The target was a LytTR family DNA-binding domain-containing protein from Telluribacter.

Target sequence: MHLYPSVSTPKVPSVHVGAHTHVNPNTIVRMVALRNYTQLFFTDRKSFIVSRTLKYLEETLQPYGNFVRINRHESVNELYVKKCLKSGVVILRDESRIVPSRRRAKKTFEYFNGVQRLY

Starting nanobody, numbered sequentially along the chain: EVQLVESGGGLVQPGGSLRLSCTASGMPYKGLKMGWYRQAPGNQRELAATIGNRRRPYYADSVKGRFTISRDKNTVYLQMNSLKPEDTAVYYCHLVAIQDGLKFREYWGQGTQVTVSS

Co-folded model of the target and the binder:
């Protein structure tokens, strides 16, 4: 009798983010730059740090989701944004608050609240 | 329960066009990201295109310029032009929705066959 693996459930391809780790990009909530390293925060596992720059990860993950840069150090997965205040502060679904850089504040608000404008 | 109903697949000659559609129903929450993945026999399932709430599309390099994804509420469309034999695959509708907090759910359609054959 052969043991057949159960392959009936489709899966999103996992992406290598560094530290020999592959992840489902939909599980990444936000990424925080730490000099030349980036800390990845997840929905259902502990955060960890990889030796990849924030820019590198944004480019690598682009095909799988909208990661929006909020300030010099932080990008958020748009999937987990609950709301964006008029100040440009982004509130995530876990109630975390991400403060935009001064230069980005108005643009950040418009990005998350200007979607009613069709492209 | 959430249901994804796909349509629009079929047999087409190289250079032809098809339009896929997928409608999500039964959702407890608004769909946040919808898209199309495809799987040819013997291959891994791969992203073709996705589109989120803000209607920003993403395309795999292999389809960029030939496929157009669009969305109207809980219905996603994939306009496939200039089809090639390499586009032959089962195309799966994909939806990601978020429950309270950070609890995400993924949903898949049954798949629709697209065959491009001379």
């Amino acid at each position: 009798m052969h043991l057949y693996p159960s392959v009936s459930t489709p899966k999103v391809p996992s992406v290598h983010v560094g530290a020999h780790t592959h992840v489902n990009p939909n599980t990444i909530v936000r990424m925080v730059a730490l000099r030349n390293y980036t800390q990845l925060f997840f929905t259902d596992r502990k955060s960890f740090i990889v030796s990849r720059t924030l820019k590198y990860l944004e480019e690598t993950l682009q095909p799988y989701g909208n990661f929006v840069r909020i300030n010099r150090h932080e990008s958020v997965n748009e999937l987990y944004v609950k709301k964006c205040l008029k100040s440009g502060v982004v509130i995530l679904r876990d109630e975390s608050r991400i403060v935009p850089s001064r230069r980005r504040a108005k643009k950040t608000f418009e990005y998350f609240n200007g979607v009613q404008r069709l492209y | 329960e959430v249901q994804l109903v796909e349509s629009g697949g079929g047999l087409v000659q190289p250079g032809g066009s098809l339009r896929l559609s997928c409608t999500a129903s039964g959702m407890p929450y608004k769909g946040l990201k919808m898209g199309w993945y495809r799987q040819a026999p013997g291959n891994q399932r791969e992203l073709a295109a996705t589109i989120g709430n803000r209607r920003r599309p993403y395309y795999a390099d292999s389809v960029k310029g030939r496929f157009t994804i669009s969305r109207d509420k809980n219905t996603v469309y994939l306009q496939m032009n200039s089809l090639k034999p390499e586009d032959t695959a089962v195309y799966y509708c994909h939806l990601v929705a978020i429950q309270d907090g950070l609890k995400f759910r993924e949903y898949w359609g049954q798949g629709t066959q697209v065959t491009v054959s001379s």

All structures and outcomes below were computed, and none was confirmed by experiment.

## Variant 1

The nanobody swaps Leu32Glu, Asn53Tyr, Arg54Pro and Glu106Val made the modelled interface deteriorate sharply. No reliable binding pose emerged. In the starting design, Leu32 had rested on target Leu79, Arg54 had formed a salt bridge with target Glu78, and Glu106 had hydrogen-bonded to target Asn24 and Asn26. Losing these together probably cost too much, and the starting design remained the parent.

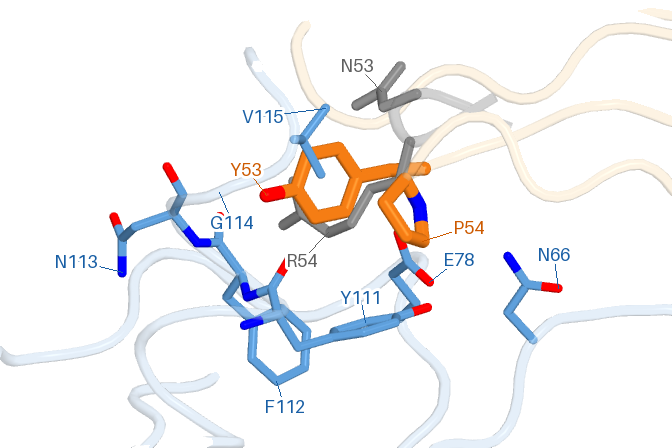
Arg54Pro and Asn53Tyr overlaid on the earlier pose near target Glu78, Tyr111 and Phe112, with old side chains gray, new ones orange and target residues blue. Here and below, any dashes link polar atoms that lie close in one sampled model; some don't hold up in repeat predictions, and the text doesn't count them.

## Variant 2

With Leu32Val and Tyr58Asn, the modelled interface improved. Val32 in CDR1 still touched target Leu79. In CDR2, Asn58 gave up the tyrosine's packing on target Gly65 but kept the hydrogen bond to Asn66, added one to Gln62 and touched Pro63. A small amide may suit this polar patch, although neither swap was tested alone. This variant became the parent.

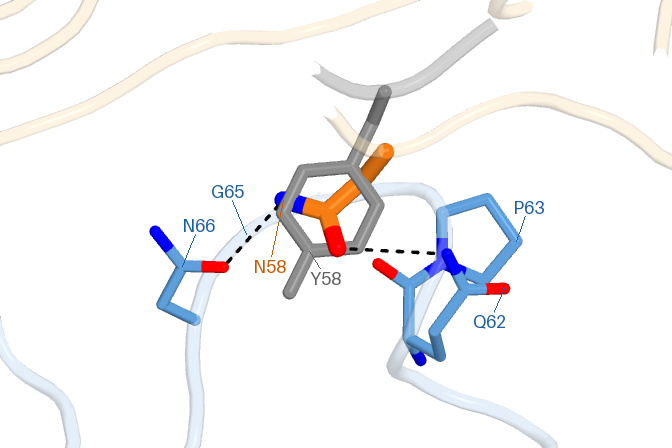
Tyr58Asn beside target Gln62, Pro63 and Asn66.

## Variant 3

Lys30Asp and Arg54Trp left the modelled interface essentially unchanged. Position 30 made no lasting contact either way. Arg54 only grazed the target in this parent, whereas Trp54 lay against target Glu78, Val81, Phe112 and Arg117. The pose shifted and contacts with target Pro63 and Thr43 were lost, perhaps offsetting that gain. The parent was kept.

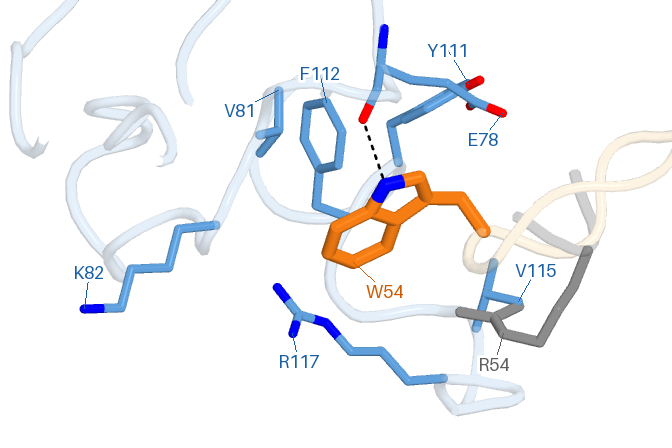
Arg54Trp among target Glu78, Val81, Phe112 and Arg117.

## Variant 4

Arg55Thr and Asn58Glu caused the modelled interface to deteriorate. Thr55 touched target Tyr119 but lacked the earlier backbone hydrogen bond to it. Glu58 still bonded to target Gln62 but no longer to Asn66, possibly because a carboxylate, unlike an amide, cannot donate hydrogen bonds. Both swaps were dropped.

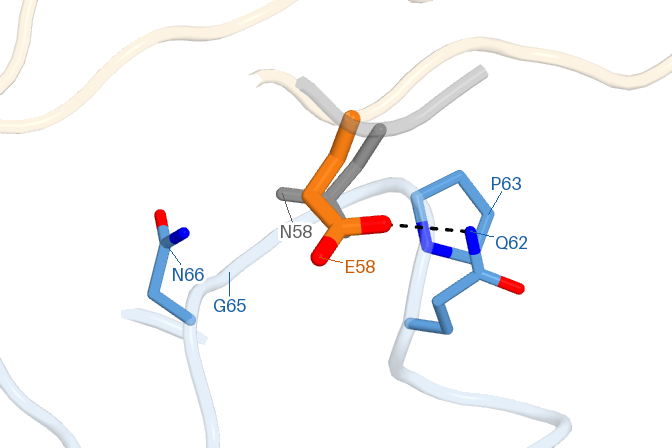
Asn58Glu near target Gln62, Pro63 and Asn66.

## Variant 5

After Lys33Pro and Gly101Pro, the modelled interface deteriorated. Lys33 in CDR1 had hydrogen-bonded to target Asn26 and the Tyr64 backbone, while proline kept only the contact with Leu79. Pro101 in CDR3 reached target Asp94, but this apparently did not compensate. The parent stood.

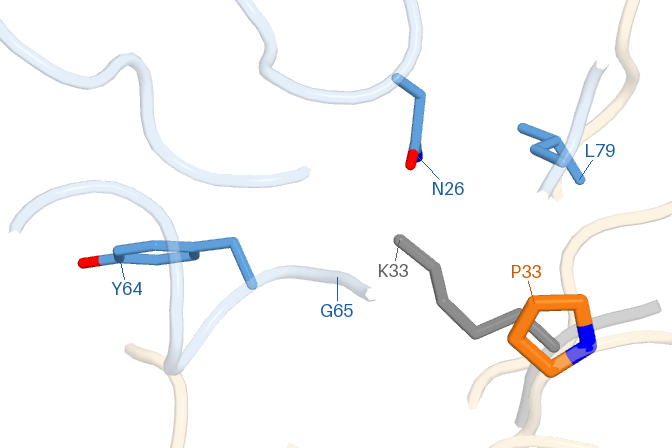
Lys33Pro near target Asn26, Tyr64 and Leu79.

## Variant 6

The CDR3 swaps Ile98Phe and Tyr107Trp produced a large deterioration of the modelled interface. Phe98 met the same target residues as isoleucine (Leu79, Tyr80 and Arg93), and position 107 stayed out of steady contact. Nanobody Leu102 lost target Val29 and Thr43, so the added bulk may have displaced the loop. Neither swap was retained.

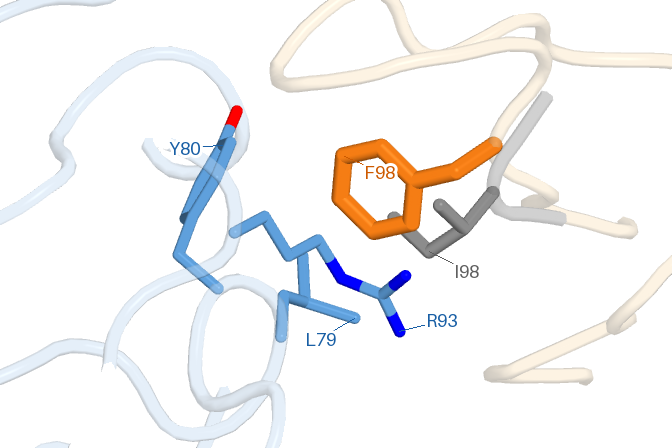
Ile98Phe against target Leu79, Tyr80 and Arg93.

## Variant 7

With Thr50Ile and Leu102Val, the modelled interface deteriorated markedly. Ile50 in CDR2 touched target Tyr64 but lacked the hydroxyl that had bonded to the Pro63 backbone. Leu102 had spanned target Val29, Thr43, Tyr80, Arg93 and Asp94. Valine reached only Arg93 and Asp94, suggesting it was too short. The parent was unchanged.

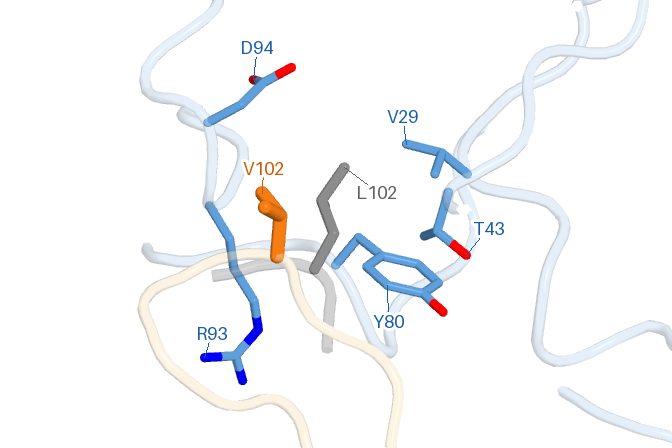
Leu102Val near target Val29, Thr43, Tyr80 and Arg93.

## Variant 8

Arg55Met and Ile98Glu led the modelled interface to deteriorate strongly. The pose moved, and Met55 lay on target Asn66 and Glu78, without the earlier bond to Tyr119. Glu98 formed a salt bridge with target Arg93 but gave up packing on Leu79 and Tyr80. Nonpolar contact may matter more here than charge pairing. The variant was discarded.

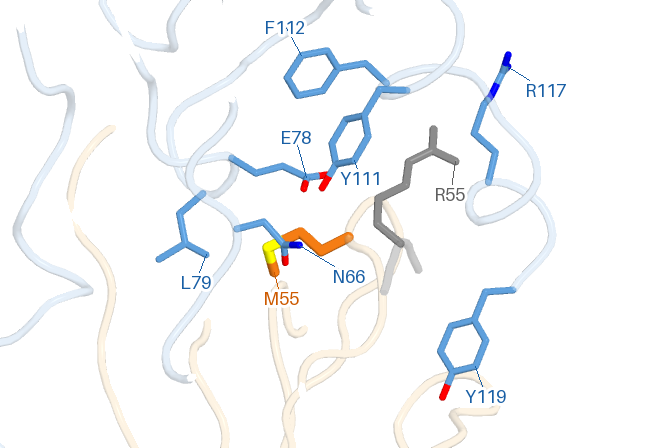
Arg55Met near target Asn66, Glu78 and Tyr119.

## Variant 9

Asn58Asp with Leu102Trp brought a steep deterioration in the modelled interface. Asp58 held target Gln62 but lost Asn66 and Pro63. Trp102 touched the same residues as leucine, yet nanobody Tyr37, His94 and Trp108 lost contacts with target Pro10 or Val12. The larger ring may have altered how the nanobody sat. The parent remained.

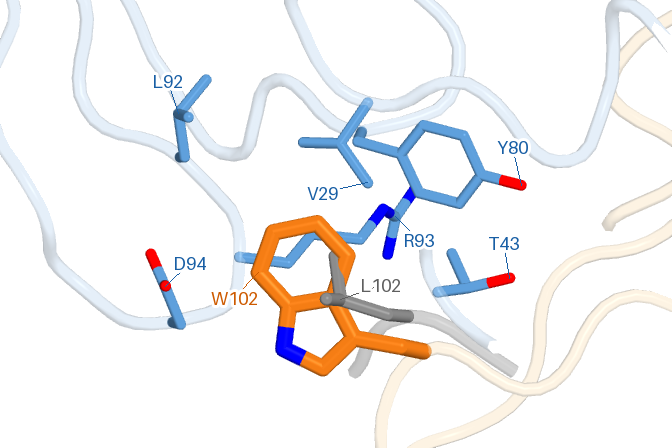
Leu102Trp among target Val29, Tyr80, Arg93 and Asp94.

## Variant 10

When Val32Ile, Gly52Thr, Glu106Pro and Tyr107Val were combined, the modelled interface deteriorated greatly. The pose shifted, leaving Ile32 only brushing target Leu79 and Thr52 only brushing target Asn66 and Glu78, while Val107 made no stable contact. Pro106 abolished the hydrogen bonds to target Asn24 and Asn26, a plausible contributor. None was carried forward.

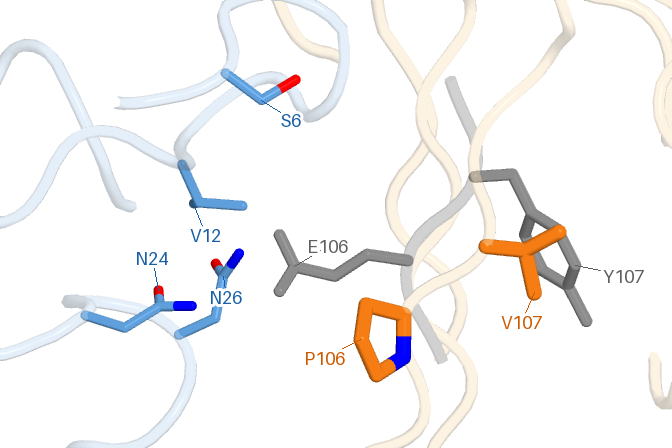
Glu106Pro and Tyr107Val near target Asn24 and Asn26.

## Variant 11

Leu102Asn and Phe104Leu made the modelled interface deteriorate. Polar Asn102 retained only target Arg93 from the leucine's broad footprint, and Leu104 kept target Asn26 but lost Thr27. Thinner packing by CDR3 was the likely cause, and the parent was kept.

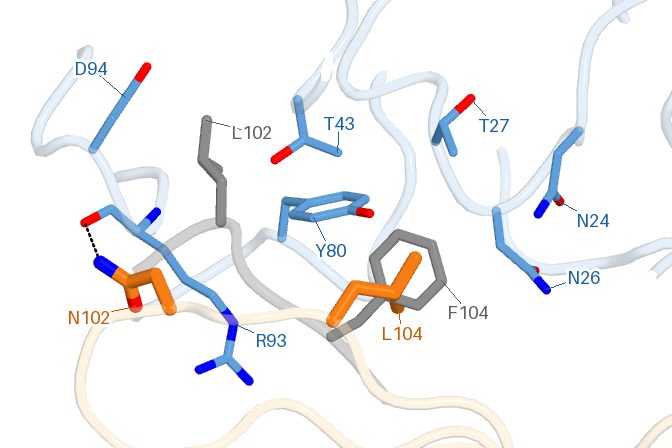
Leu102Asn and Phe104Leu near target Asn26, Thr27, Tyr80 and Arg93.

## Variant 12

The CDR2 pair Gly52Thr and Arg54Trp improved the modelled interface. Where glycine had made no steady contact, Thr52 hydrogen-bonded to target Glu78 and touched Leu79. Trp54 again covered target Val81, Phe112 and Arg117 and bonded to the Glu78 backbone. In the shifted pose, nanobody Asn53, Arg55 and Arg56 gained hydrogen bonds to the target backbone at Leu118, Gln116 and Tyr111, respectively.

Each swap had appeared earlier, with other partners, in a variant that brought no gain, so they may have worked together to seat the loop. This variant became the parent.

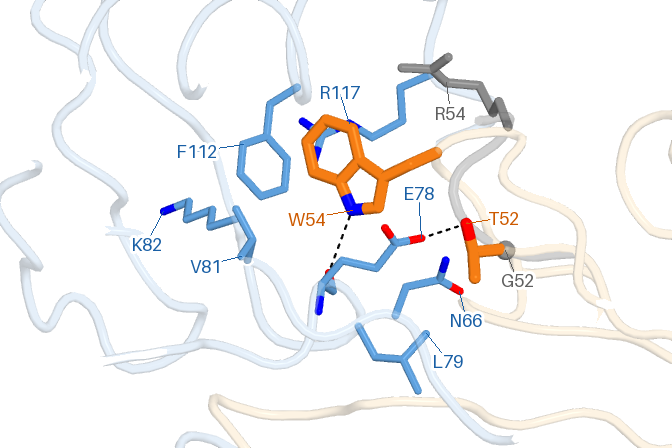
Arg54Trp and Gly52Thr near target Glu78, Leu79, Val81 and Phe112, with the old binder overlaid on the new pose.

## Variant 13

With Lys33Gln and Phe104Ser, the modelled interface held roughly steady. Gln33 kept the hydrogen bond to target Asn26 but lost that to the Tyr64 backbone. Ser104 exchanged the phenylalanine's packing on target Asn26, Thr27 and Thr43 for a hydrogen bond to Tyr80, and nanobody Glu106 regained bonds to target Asn24 and Asn26. Gains and losses may have cancelled, and the parent stayed.

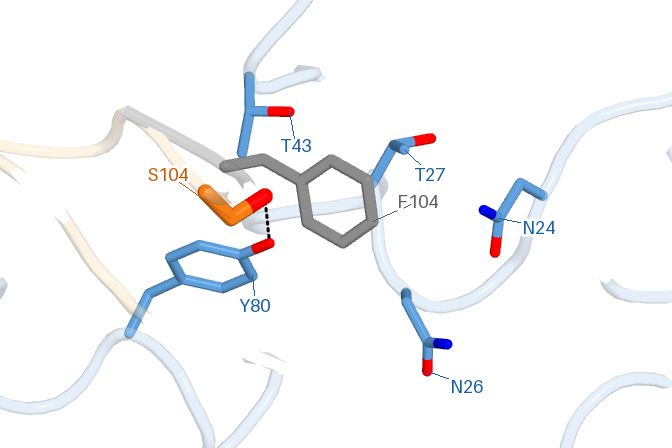
Phe104Ser near target Asn26, Thr27 and Tyr80.

## Variant 14

Lys30Asp, Gly31Ile, Asn53Ser and Phe104Ser together improved the modelled interface. Position 30 traded contact with target Tyr119 for a salt bridge with Arg93, while Ile31 had no regular partner. Ser53 kept the backbone bond to target Leu118 and also packed against it. Ser104 again bonded to target Tyr80, this time with nanobody Lys33 present and gaining a bond to target Asn66. Nanobody Asn58 lost its hydrogen bonds. No single swap could be credited, and all were carried into the new parent.

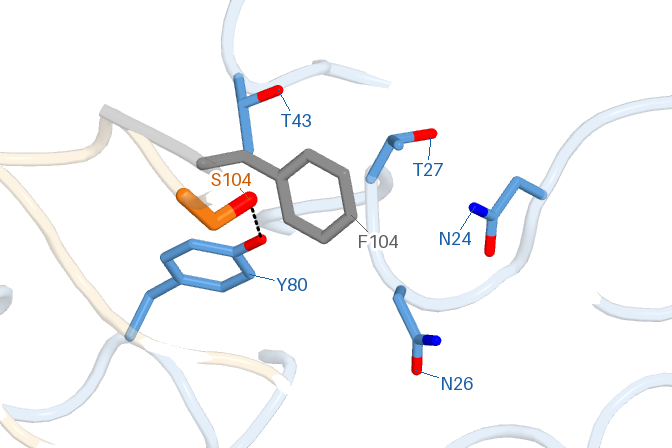
Phe104Ser beside target Asn24, Asn26 and Tyr80.

## Variant 15

Under Arg56Lys, Asn58Glu, His94Tyr and Glu106Ile, the modelled interface deteriorated severely. Lys56 still touched target Tyr111 but lost its backbone bond and the contact with Glu78. Position 58 remained marginal, Tyr94 left target Val12, and nonpolar Ile106 could not hydrogen-bond to target Asn24 and Asn26. These losses probably added up, and the parent was retained.

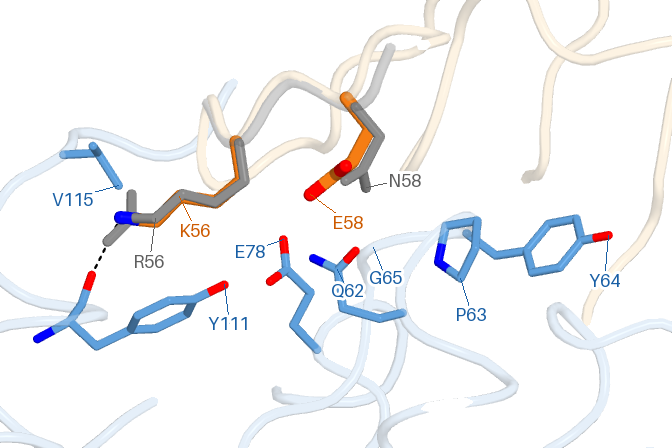
Arg56Lys and Asn58Glu near target Gln62, Glu78 and Tyr111.

## Variant 16

Val32Tyr, Val96Ser, Leu102Ala and Lys103Arg resulted in a major deterioration of the modelled interface. No dependable pose was obtained, so new contacts could not be read. In the parent, Val32 had touched target Leu79, Val96 had touched target Asn26, and Leu102 had covered the target patch around Tyr80, while Lys103 had no steady partner. Enlarging position 32 while shrinking 96 and 102 may have spoiled the fit. The swaps were dropped.

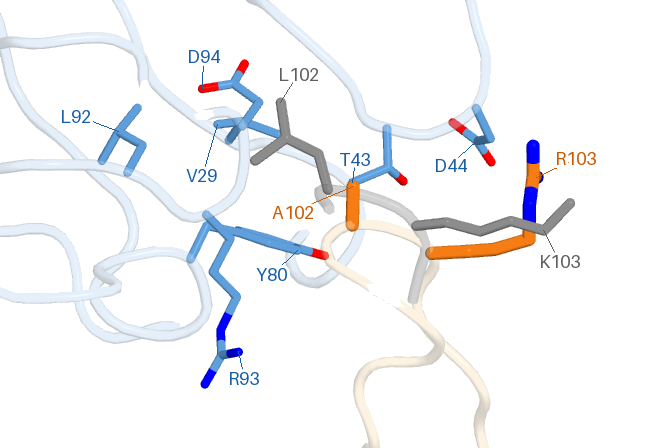
Leu102Ala and Lys103Arg near target Val29, Tyr80, Arg93 and Asp94.

## Final design and target preferences

Variant 14 was the best design, with a confidently predicted interface far better than the starting one. It carried Lys30Asp, Gly31Ile, Leu32Val, Gly52Thr, Asn53Ser, Arg54Trp, Tyr58Asn and Phe104Ser.

Final sequence: EVQLVESGGGLVQPGGSLRLSCTASGMPYDIVKMGWYRQAPGNQRELAATITSWRRPNYADSVKGRFTISRDKNTVYLQMNSLKPEDTAVYYCHLVAIQDGLKSREYWGQGTQVTVSS

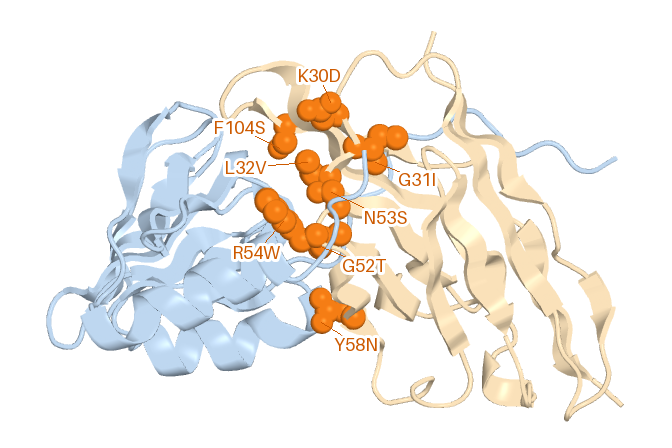
The final complex, with the target pale blue, the nanobody pale orange and side chains that differ from the start as orange spheres.

Because swaps were always combined, preferences at single positions remained inferences. The predictions favored moderately sized aliphatic side chains on the target surface around Leu79, Tyr80 and Arg93, supplied by nanobody Val32, Ile98 and Leu102. In CDR2, they favored a small hydroxyl at 52 facing target Glu78, together with tryptophan at 54 against target Val81 and Phe112, and Arg56 on target Tyr111.

The favored polar contacts came from nanobody Lys33 and Glu106 around target Asn26, Asp30 opposite target Arg93, and Ser104 at target Tyr80. Framework residues Tyr37, Arg45 and Trp108 held the target's Pro10 to Pro13 segment.

The predictions disfavored variants that replaced Ile98 or Leu102, placed proline at 33 or 54, or put a nonpolar residue at 106. Acidic residues at 58 also appeared only in poorer variants, although Asn58 itself made little contact by the end.